# Fitting a minibinder to a succinylglutamate desuccinylase/aspartoacylase domain

This site asks a binder to do two kinds of chemistry at once. A β-strand offers backbone groups that need hydrogen-bond partners, while the helices and loops around it present hydrophobic side chains mixed with polar and charged ones. The target is a succinylglutamate desuccinylase/aspartoacylase catalytic domain-containing protein from Methanobacteriaceae, and the binder is a 66-residue minibinder. All structures and binding outcomes here are computed, with no measured affinity behind them.

Target sequence: MIISGIHGNELPPQIAAINLIHKLYELDKEDKIFGTVYIIPFSSPKSTMVNSRWFDGVDLNRATCVDGSITNNILSKIKKLNLNSVGDFHSTSINSMPGKEGIFCTMEPSPESFQIAKYIADSTNSEVLFYKNAGNVYQGALEDECNIALIPAVTCEVLSPNGLAEKEAFEHSIDQMEHYLSYFGIISLD

Starting binder: MEDLEYLVIKFSGKKARVINSKSKESPLEVVKKIGKRNLKERAERNPEFSEERFKELIEIVEEDPR

In silico complex, binder last:
Amino acid sequence: MIISGIHGNELPPQIAAINLIHKLYELDKEDKIFGTVYIIPFSSPKSTMVNSRWFDGVDLNRATCVDGSITNNILSKIKKLNLNSVGDFHSTSINSMPGKEGIFCTMEPSPESFQIAKYIADSTNSEVLFYKNAGNVYQGALEDECNIALIPAVTCEVLSPNGLAEKEAFEHSIDQMEHYLSYFGIISLD
Amino acid sequence: MEDLEYLVIKFSGKKARVINSKSKESPLEVVKKIGKRNLKERAERNPEFSEERFKELIEIVEEDPR
């Protein structure tokens, strides 16, 4: 599953997800999609409309364990669909964490998280942003809760220096999404 | 929270569909509509978001990759 817009103010991955949907429409007509892709382009539409990181004062990427939260509902859907992996797509400003283009991943309990991140990073200008144990650094993040549930997950970040959905940030986010899909053989980037 | 605050779009080598909405519109048209609304709301609420930048992003949302 490809997810964007957990933070409503992070436009680059949300715009990239729309463009990816256009591309997948064309690939689908050509029978060039292998397997299944689920996409959530706007995880928190209310937050996006008001350019807010927060949903009703809550950081949704800390609320995945909170019953009834949007991210808890998304996690429940991921489990019900029996998905093989989740990619969560974000942007960062220069004064924020990580403040650079990178792929967050973990080793425990879902070591494929690291393999996915390494593949994407090796094919892009993204850095691998590794921490050993899911849930230890970013408690309640969707990536971390997926990894804890043995569903390999990564959080991809693109740099948007001014928070203005710069063309480079949008283009780098779609590149991360396409390489994420390429890792699973869902699409070919030849 | 409500189950339908967001759209889930499925691609599986068959006709693409929205799996969590009763909308009869194509997934692409629904996504374009929501994307344009979100950009319009942001542009109206943030005067530093230039009219030129708004038009550029609208073109990206509207254009099919060809």

In the starting model, binder Ile9 and Phe11 pair through their backbones with target Ile39 and Val37. The binder's first helix runs past target His22, Phe42 and Met49, and its second reaches Ile18 and Phe170. Each round mutates the parent sequence, meaning the best design so far, and is compared with it. Mutations always refer to the binder.

## 1. Val8→Ile

Predicted binding is stronger with Val8→Ile. Position 8 lies just before the binder's strand, where valine rests against target Tyr38, Ile40 and Lys77. Isoleucine keeps those partners and also reaches target Met1. Farther away, binder Arg53 gains a hydrogen bond to the backbone of target Leu164, and binder Leu57 meets Ala165.

Both side chains are β-branched and suit an extended backbone beside a largely hydrophobic patch. The extra carbon may help in this background, although the distant shifts could contribute too. Ile8 is carried forward.

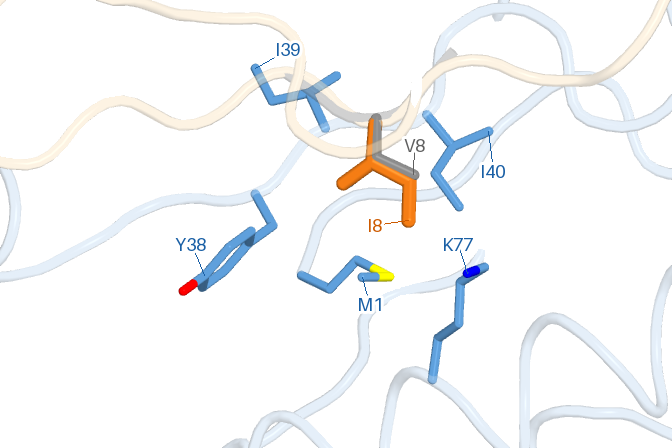
Val8→Ile beside target Met1, Tyr38, Ile39, Ile40 and Lys77, with the old side chain in gray, the new one in orange and target residues in blue. These views use one predicted model apiece and draw its polar contacts as dashes; the text counts only contacts that most of the models share.

## 2. Lys10→Glu/Gly35→Ala/Asn38→Ile

The combination Lys10→Glu/Gly35→Ala/Asn38→Ile ranks higher than the parent sequence. On the strand, Lys10 lies against target Thr36 and Tyr38, whereas glutamate gives up Thr36 and hydrogen-bonds to Tyr38. In the first helix, Gly35 only grazes target Ile18 and Phe42, while alanine sets a methyl group against Phe42. Asn38 touches target Thr48 and Met49, and isoleucine extends that contact to Phe42 and Pro45.

Binder Arg42 also gains hydrogen bonds to the backbone of target Gly8 and Thr48, though binder Gly13 loses its bond to Asp28. Better cover of the hydrophobic patch around target Phe42 is a plausible explanation, as is alanine's preference for helices, but no single mutation can be credited. All three are kept.

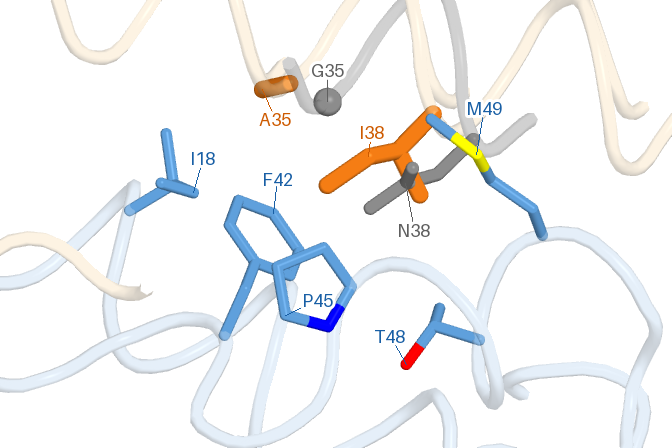
Asn38→Ile and Gly35→Ala with target Ile18, Phe42, Pro45, Thr48 and Met49.

## 3. Glu41→Lys

Glu41→Lys leaves predicted binding essentially unchanged. Either residue leans on target Met49 from the first helix, which suggests that the carbon stem makes the contact and the charge at its tip matters little. The salt bridge between binder Asp3 and target Lys46 disappears without evident cost. The parent sequence stays.

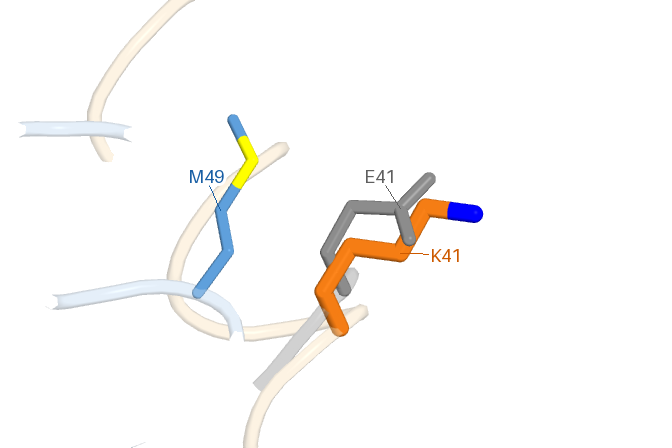
Glu41→Lys next to target Met49.

## 4. Asp3→Glu

With Asp3→Glu, the design scores level with the parent sequence. Aspartate, in the N-terminal loop, forms the salt bridge with target Lys46, while the longer glutamate finds no lasting partner. An ion pair near a chain end competes with water and probably contributes little. Asp3 is retained.

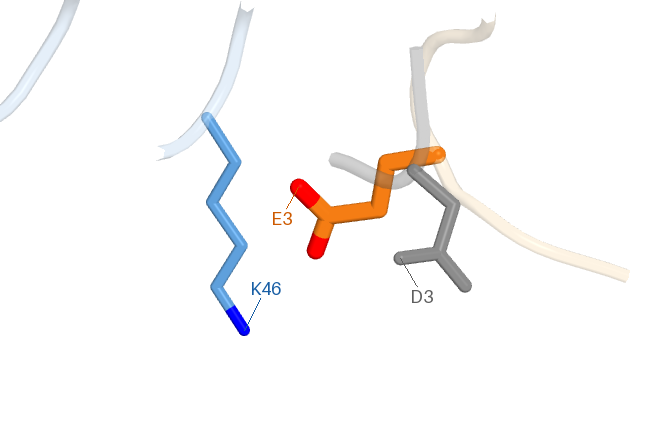
Asp3→Glu near target Lys46.

## 5. Leu28→Ala

Leu28→Ala is expected to bind about as well as the parent sequence. Near the start of the first helix, leucine lies against target His22 and Tyr25, and its backbone hydrogen-bonds to Tyr25. Alanine merely brushes His22. Meanwhile binder Ile9 picks up target Ile21 and Pro41, and binder Val31 regains Ile18. Those contacts may compensate, or the leucine may simply add little. The mutation is not adopted.

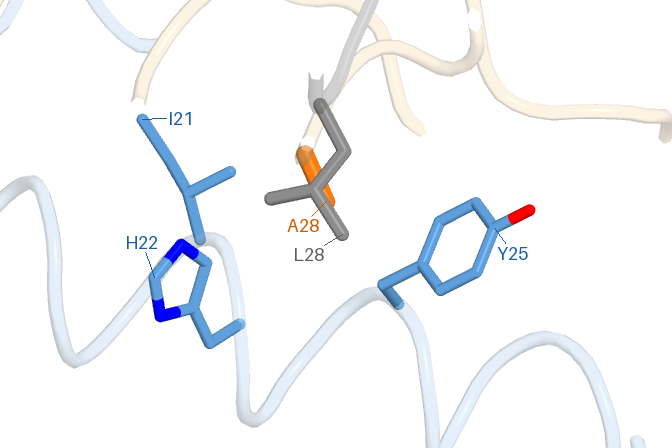
Leu28→Ala with target Ile21, His22 and Tyr25.

## 6. Arg53→Trp

The ranking holds steady for Arg53→Trp. From the second helix, arginine donates a hydrogen bond to the backbone of target Leu164, whereas tryptophan rests on Ala165. Binder Ile8, Ile9 and Phe11 gain hydrophobic contacts, while binder Leu39 loses target Leu11 and Ile15. This target loop appears to accept a polar or an aromatic neighbor without favoring either. Arg53 remains.

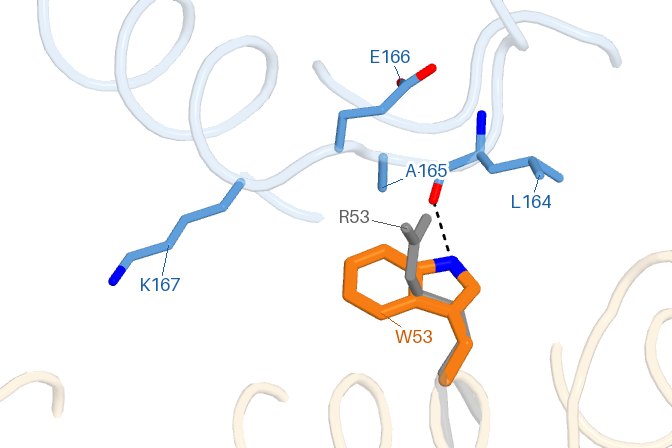
Arg53→Trp beside target Leu164, Ala165, Glu166 and Lys167.

## 7. Glu63→Lys

Predicted binding shows no real response to Glu63→Lys. In the C-terminal loop, the backbone of Glu63 hydrogen-bonds to target His22, but lysine only skims that residue. Binder Pro65 shifts from target Glu26 to Lys23. The tail seems able to settle in different ways at little cost, and the parent sequence is unchanged.

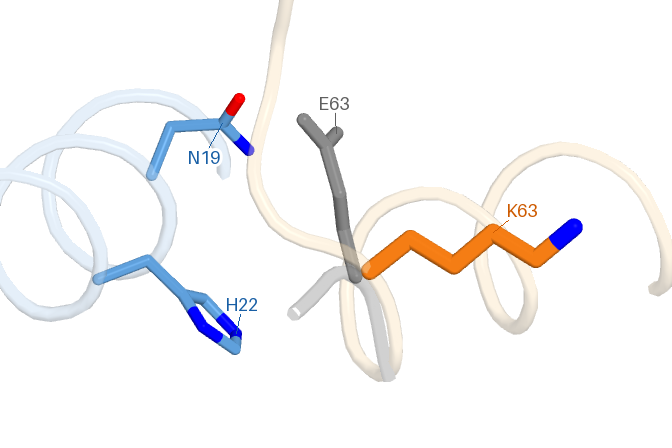
Glu63→Lys near target Asn19 and His22.

## 8. Lys14→Gly

Lys14→Gly ranks alongside the parent sequence. Position 14 is in the loop after the strand and makes only glancing contact with target Asp28 as either residue. Lysine and aspartate could form a salt bridge, but none is modelled, so removing the side chain probably sacrifices little. A new hydrogen bond from binder Ser12 to target Thr36 brings no net gain, and Lys14 stays.

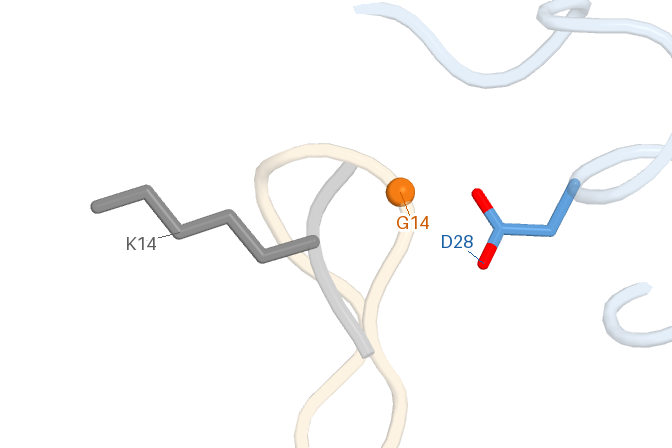
Lys14→Gly near target Asp28.

## 9. Glu2→Arg

Glu2→Arg scores neither above nor below the parent sequence to any real degree. Glutamate at the N-terminus is only just in reach of target Lys46, and arginine has no persistent contact. The neighboring salt bridge from binder Asp3 is lost again. Placing a positive charge near a lysine might seem costly, but this end is probably free to move away. The mutation is dropped.

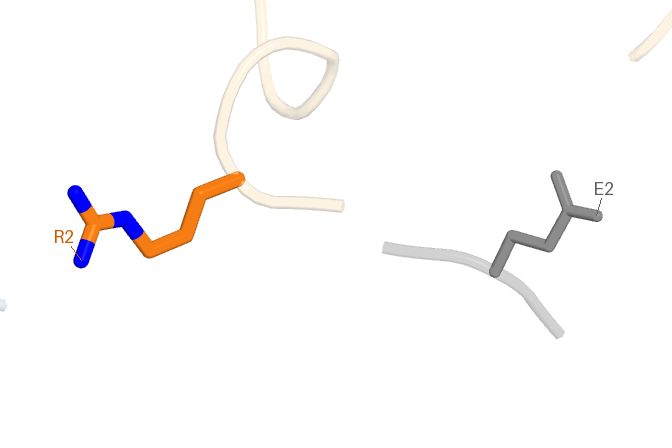
Glu2→Arg, with the old binder laid onto the new pose and no target residue close enough to be drawn.

## 10. Glu41→Arg

No clear change in predicted binding follows Glu41→Arg. Arginine lies against target Met49, just as glutamate and lysine do. With long side chains of either charge performing alike, the shared carbon stem is the likely source of the contact. Glu41 is kept.

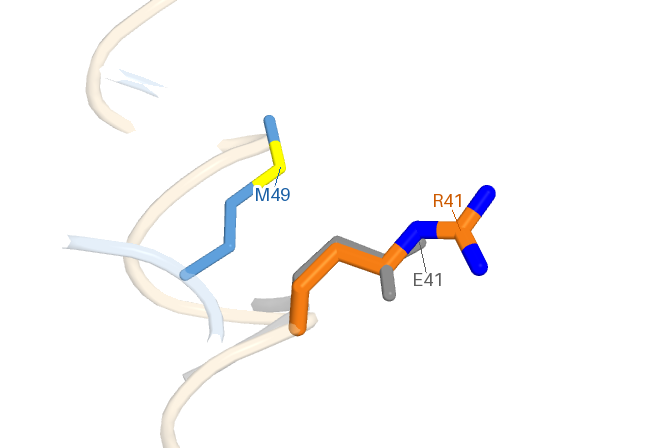
Glu41→Arg next to target Met49.

## 11. Arg53→Gly

Arg53→Gly comes out on a par with the parent sequence. The hydrogen bond to the backbone of target Leu164 goes, and glycine hardly reaches Ala165. Binder Ile8 and Ile9 gain contacts while Val31, Ile38 and Leu39 lose some. Since arginine, tryptophan and glycine all rank alike, this side chain appears to contribute little. The parent sequence stands.

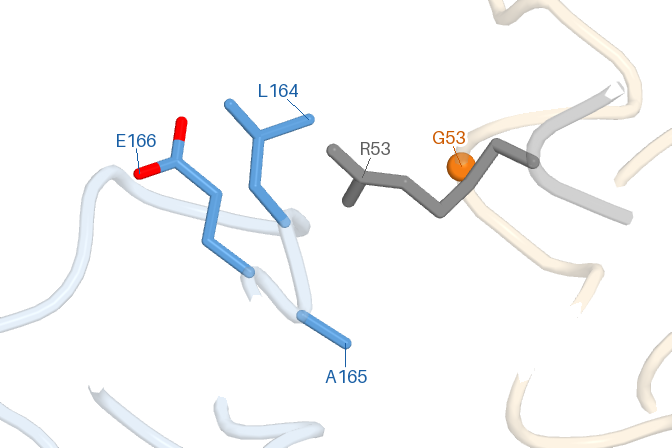
Arg53→Gly beside target Leu164, Ala165 and Glu166.

## 12. Ile8→Val

The reversion Ile8→Val is expected to be a comparable binder. Both residues contact target Tyr38, Ile40 and Lys77, and the Met1 contact from round 1 is already absent in the parent sequence. Isoleucine's earlier advantage therefore does not reappear, and it may depend on the rest of the binder. Either branched side chain seems adequate now. Ile8 stays in place.

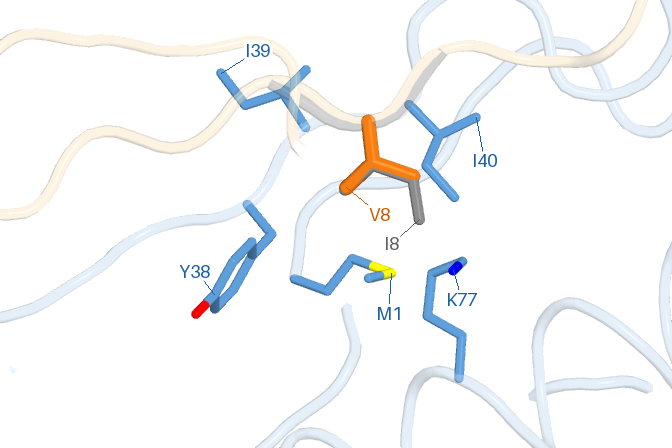
Ile8→Val with target Met1, Tyr38, Ile39, Ile40 and Lys77.

## 13. Ile9→Thr/Ser26→Thr/Ile38→Val

Predicted binding is weaker with Ile9→Thr/Ser26→Thr/Ile38→Val. Threonine at position 9 preserves the strand pairing with target Ile39 and adds a hydrogen bond to its backbone. Loop position 26 just grazes target Tyr25 before and after. In the first helix, valine keeps target Thr48 and Met49 but loses isoleucine's contacts with Phe42 and Pro45. Binder Arg42 also loses its bond to the Thr48 backbone.

The shorter side chain at 38 may leave the hydrophobic patch underfilled, and a hydroxyl at 9 may be poorly suited to nonpolar surroundings. These effects cannot be separated, and none of the mutations is carried forward.

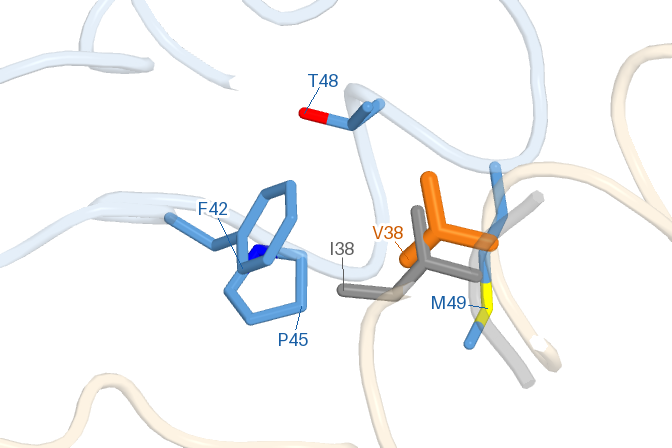
Ile38→Val with target Phe42, Pro45, Thr48 and Met49.

## 14. Ile34→His

Ile34→His scores above the parent sequence. By this stage the isoleucine, in the first helix, has no consistent contact with the target, and histidine only lightly touches target Phe42 and Pro45. Along the strand, binder Ile9 gains target Ile21 and Ile39, and binder Phe11 gains Val37. Binder Val31, Arg45 and Arg53 lose contacts with target Ile21, Val50 and Leu164, respectively.

The histidine's own contacts do not explain the improvement. A more polar residue may suit this edge of the interface or let the strand seat better, but that is conjecture. His34 joins the parent sequence.

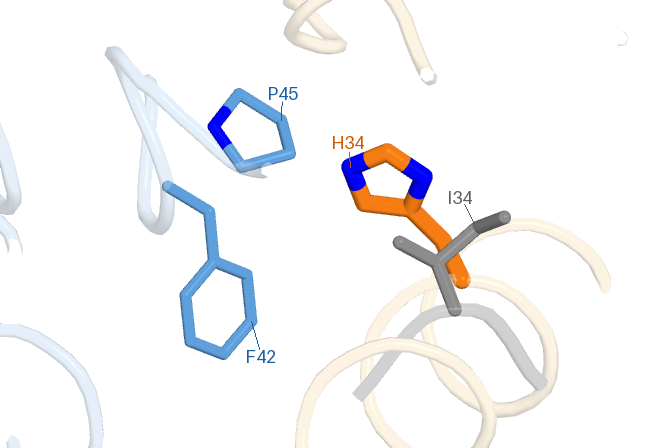
Ile34→His near target Phe42 and Pro45.

## 15. Ile8→Ala/Ile38→Tyr/Arg45→Phe

Ile8→Ala/Ile38→Tyr/Arg45→Phe is expected to be a far weaker binder. Alanine at position 8 retains target Ile40 but loses Tyr38 and Lys77. The binder's new tyrosine still meets target Phe42, Pro45 and Met49, but not Thr48. At the end of the first helix, Arg45 only brushes target Met49 and Val50, whereas phenylalanine settles against Val50.

The N-terminal segment also rearranges. Binder Leu4 leaves target Pro45 and Met49, and binder Tyr6 leaves Ile70, while binder Glu5 and Leu7 find new partners. Too little bulk at 8 and too much at 38 could together unseat this segment, though no mutation is isolated. All three are discarded.

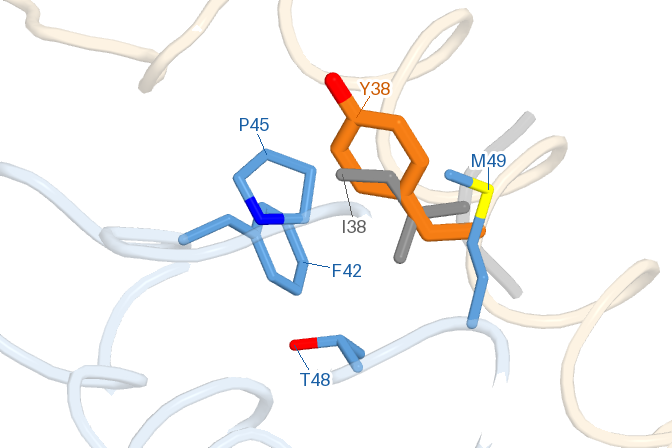
Binder Ile38→Tyr with target Phe42, Pro45, Thr48 and Met49.

## The best design and what this target favors

The best design comes from round 14 and carries Val8→Ile/Lys10→Glu/Ile34→His/Gly35→Ala/Asn38→Ile. It ranks far higher than the starting binder, and its interface is predicted with confidence.

Final binder: MEDLEYLIIEFSGKKARVINSKSKESPLEVVKKHAKRILKERAERNPEFSEERFKELIEIVEEDPR

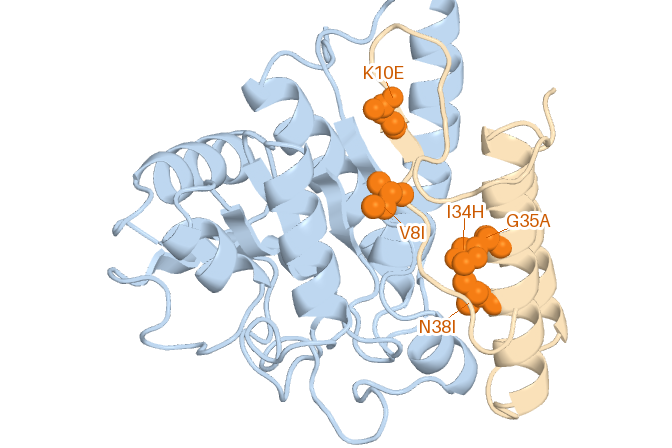
The whole final complex, with the target in pale blue, the binder in pale orange and the side chains that differ from the start as orange spheres.

The predictions favor a binder that pairs its strand with target Val37 and Ile39 and flanks that pairing with hydrophobic side chains. Binder position 8 suits isoleucine or valine against target Tyr38, Ile40 and Lys77, and the best design has Ile9 against target Ile21 and Glu10 hydrogen-bonded to Tyr38. Binder Tyr6 covers target Ile40, Ile70 and Ile74, while binder Phe11 sits among Ile21, Leu24, Tyr25 and Ile33. Neither aromatic is mutated, so their importance is inferred from contacts alone.

On the first helix, the favored arrangement is a small alanine at 35 and a medium-sized isoleucine at 38, together covering target Phe42, Pro45, Thr48 and Met49. Histidine ranks above isoleucine at 34. Binder Arg42, also untested, supplies hydrogen bonds to target Asn51 and the backbone of Gly8 and Thr48.

The predictions give little reason to pursue charge changes at binder positions 2, 14, 41 and 63, and they tolerate the substitutions tried at 3, 28 and 53. They argue against combinations that shrink position 8 to alanine, make position 9 polar, or replace Ile38 with a shorter or bulkier residue, although each of those changes appears only alongside others.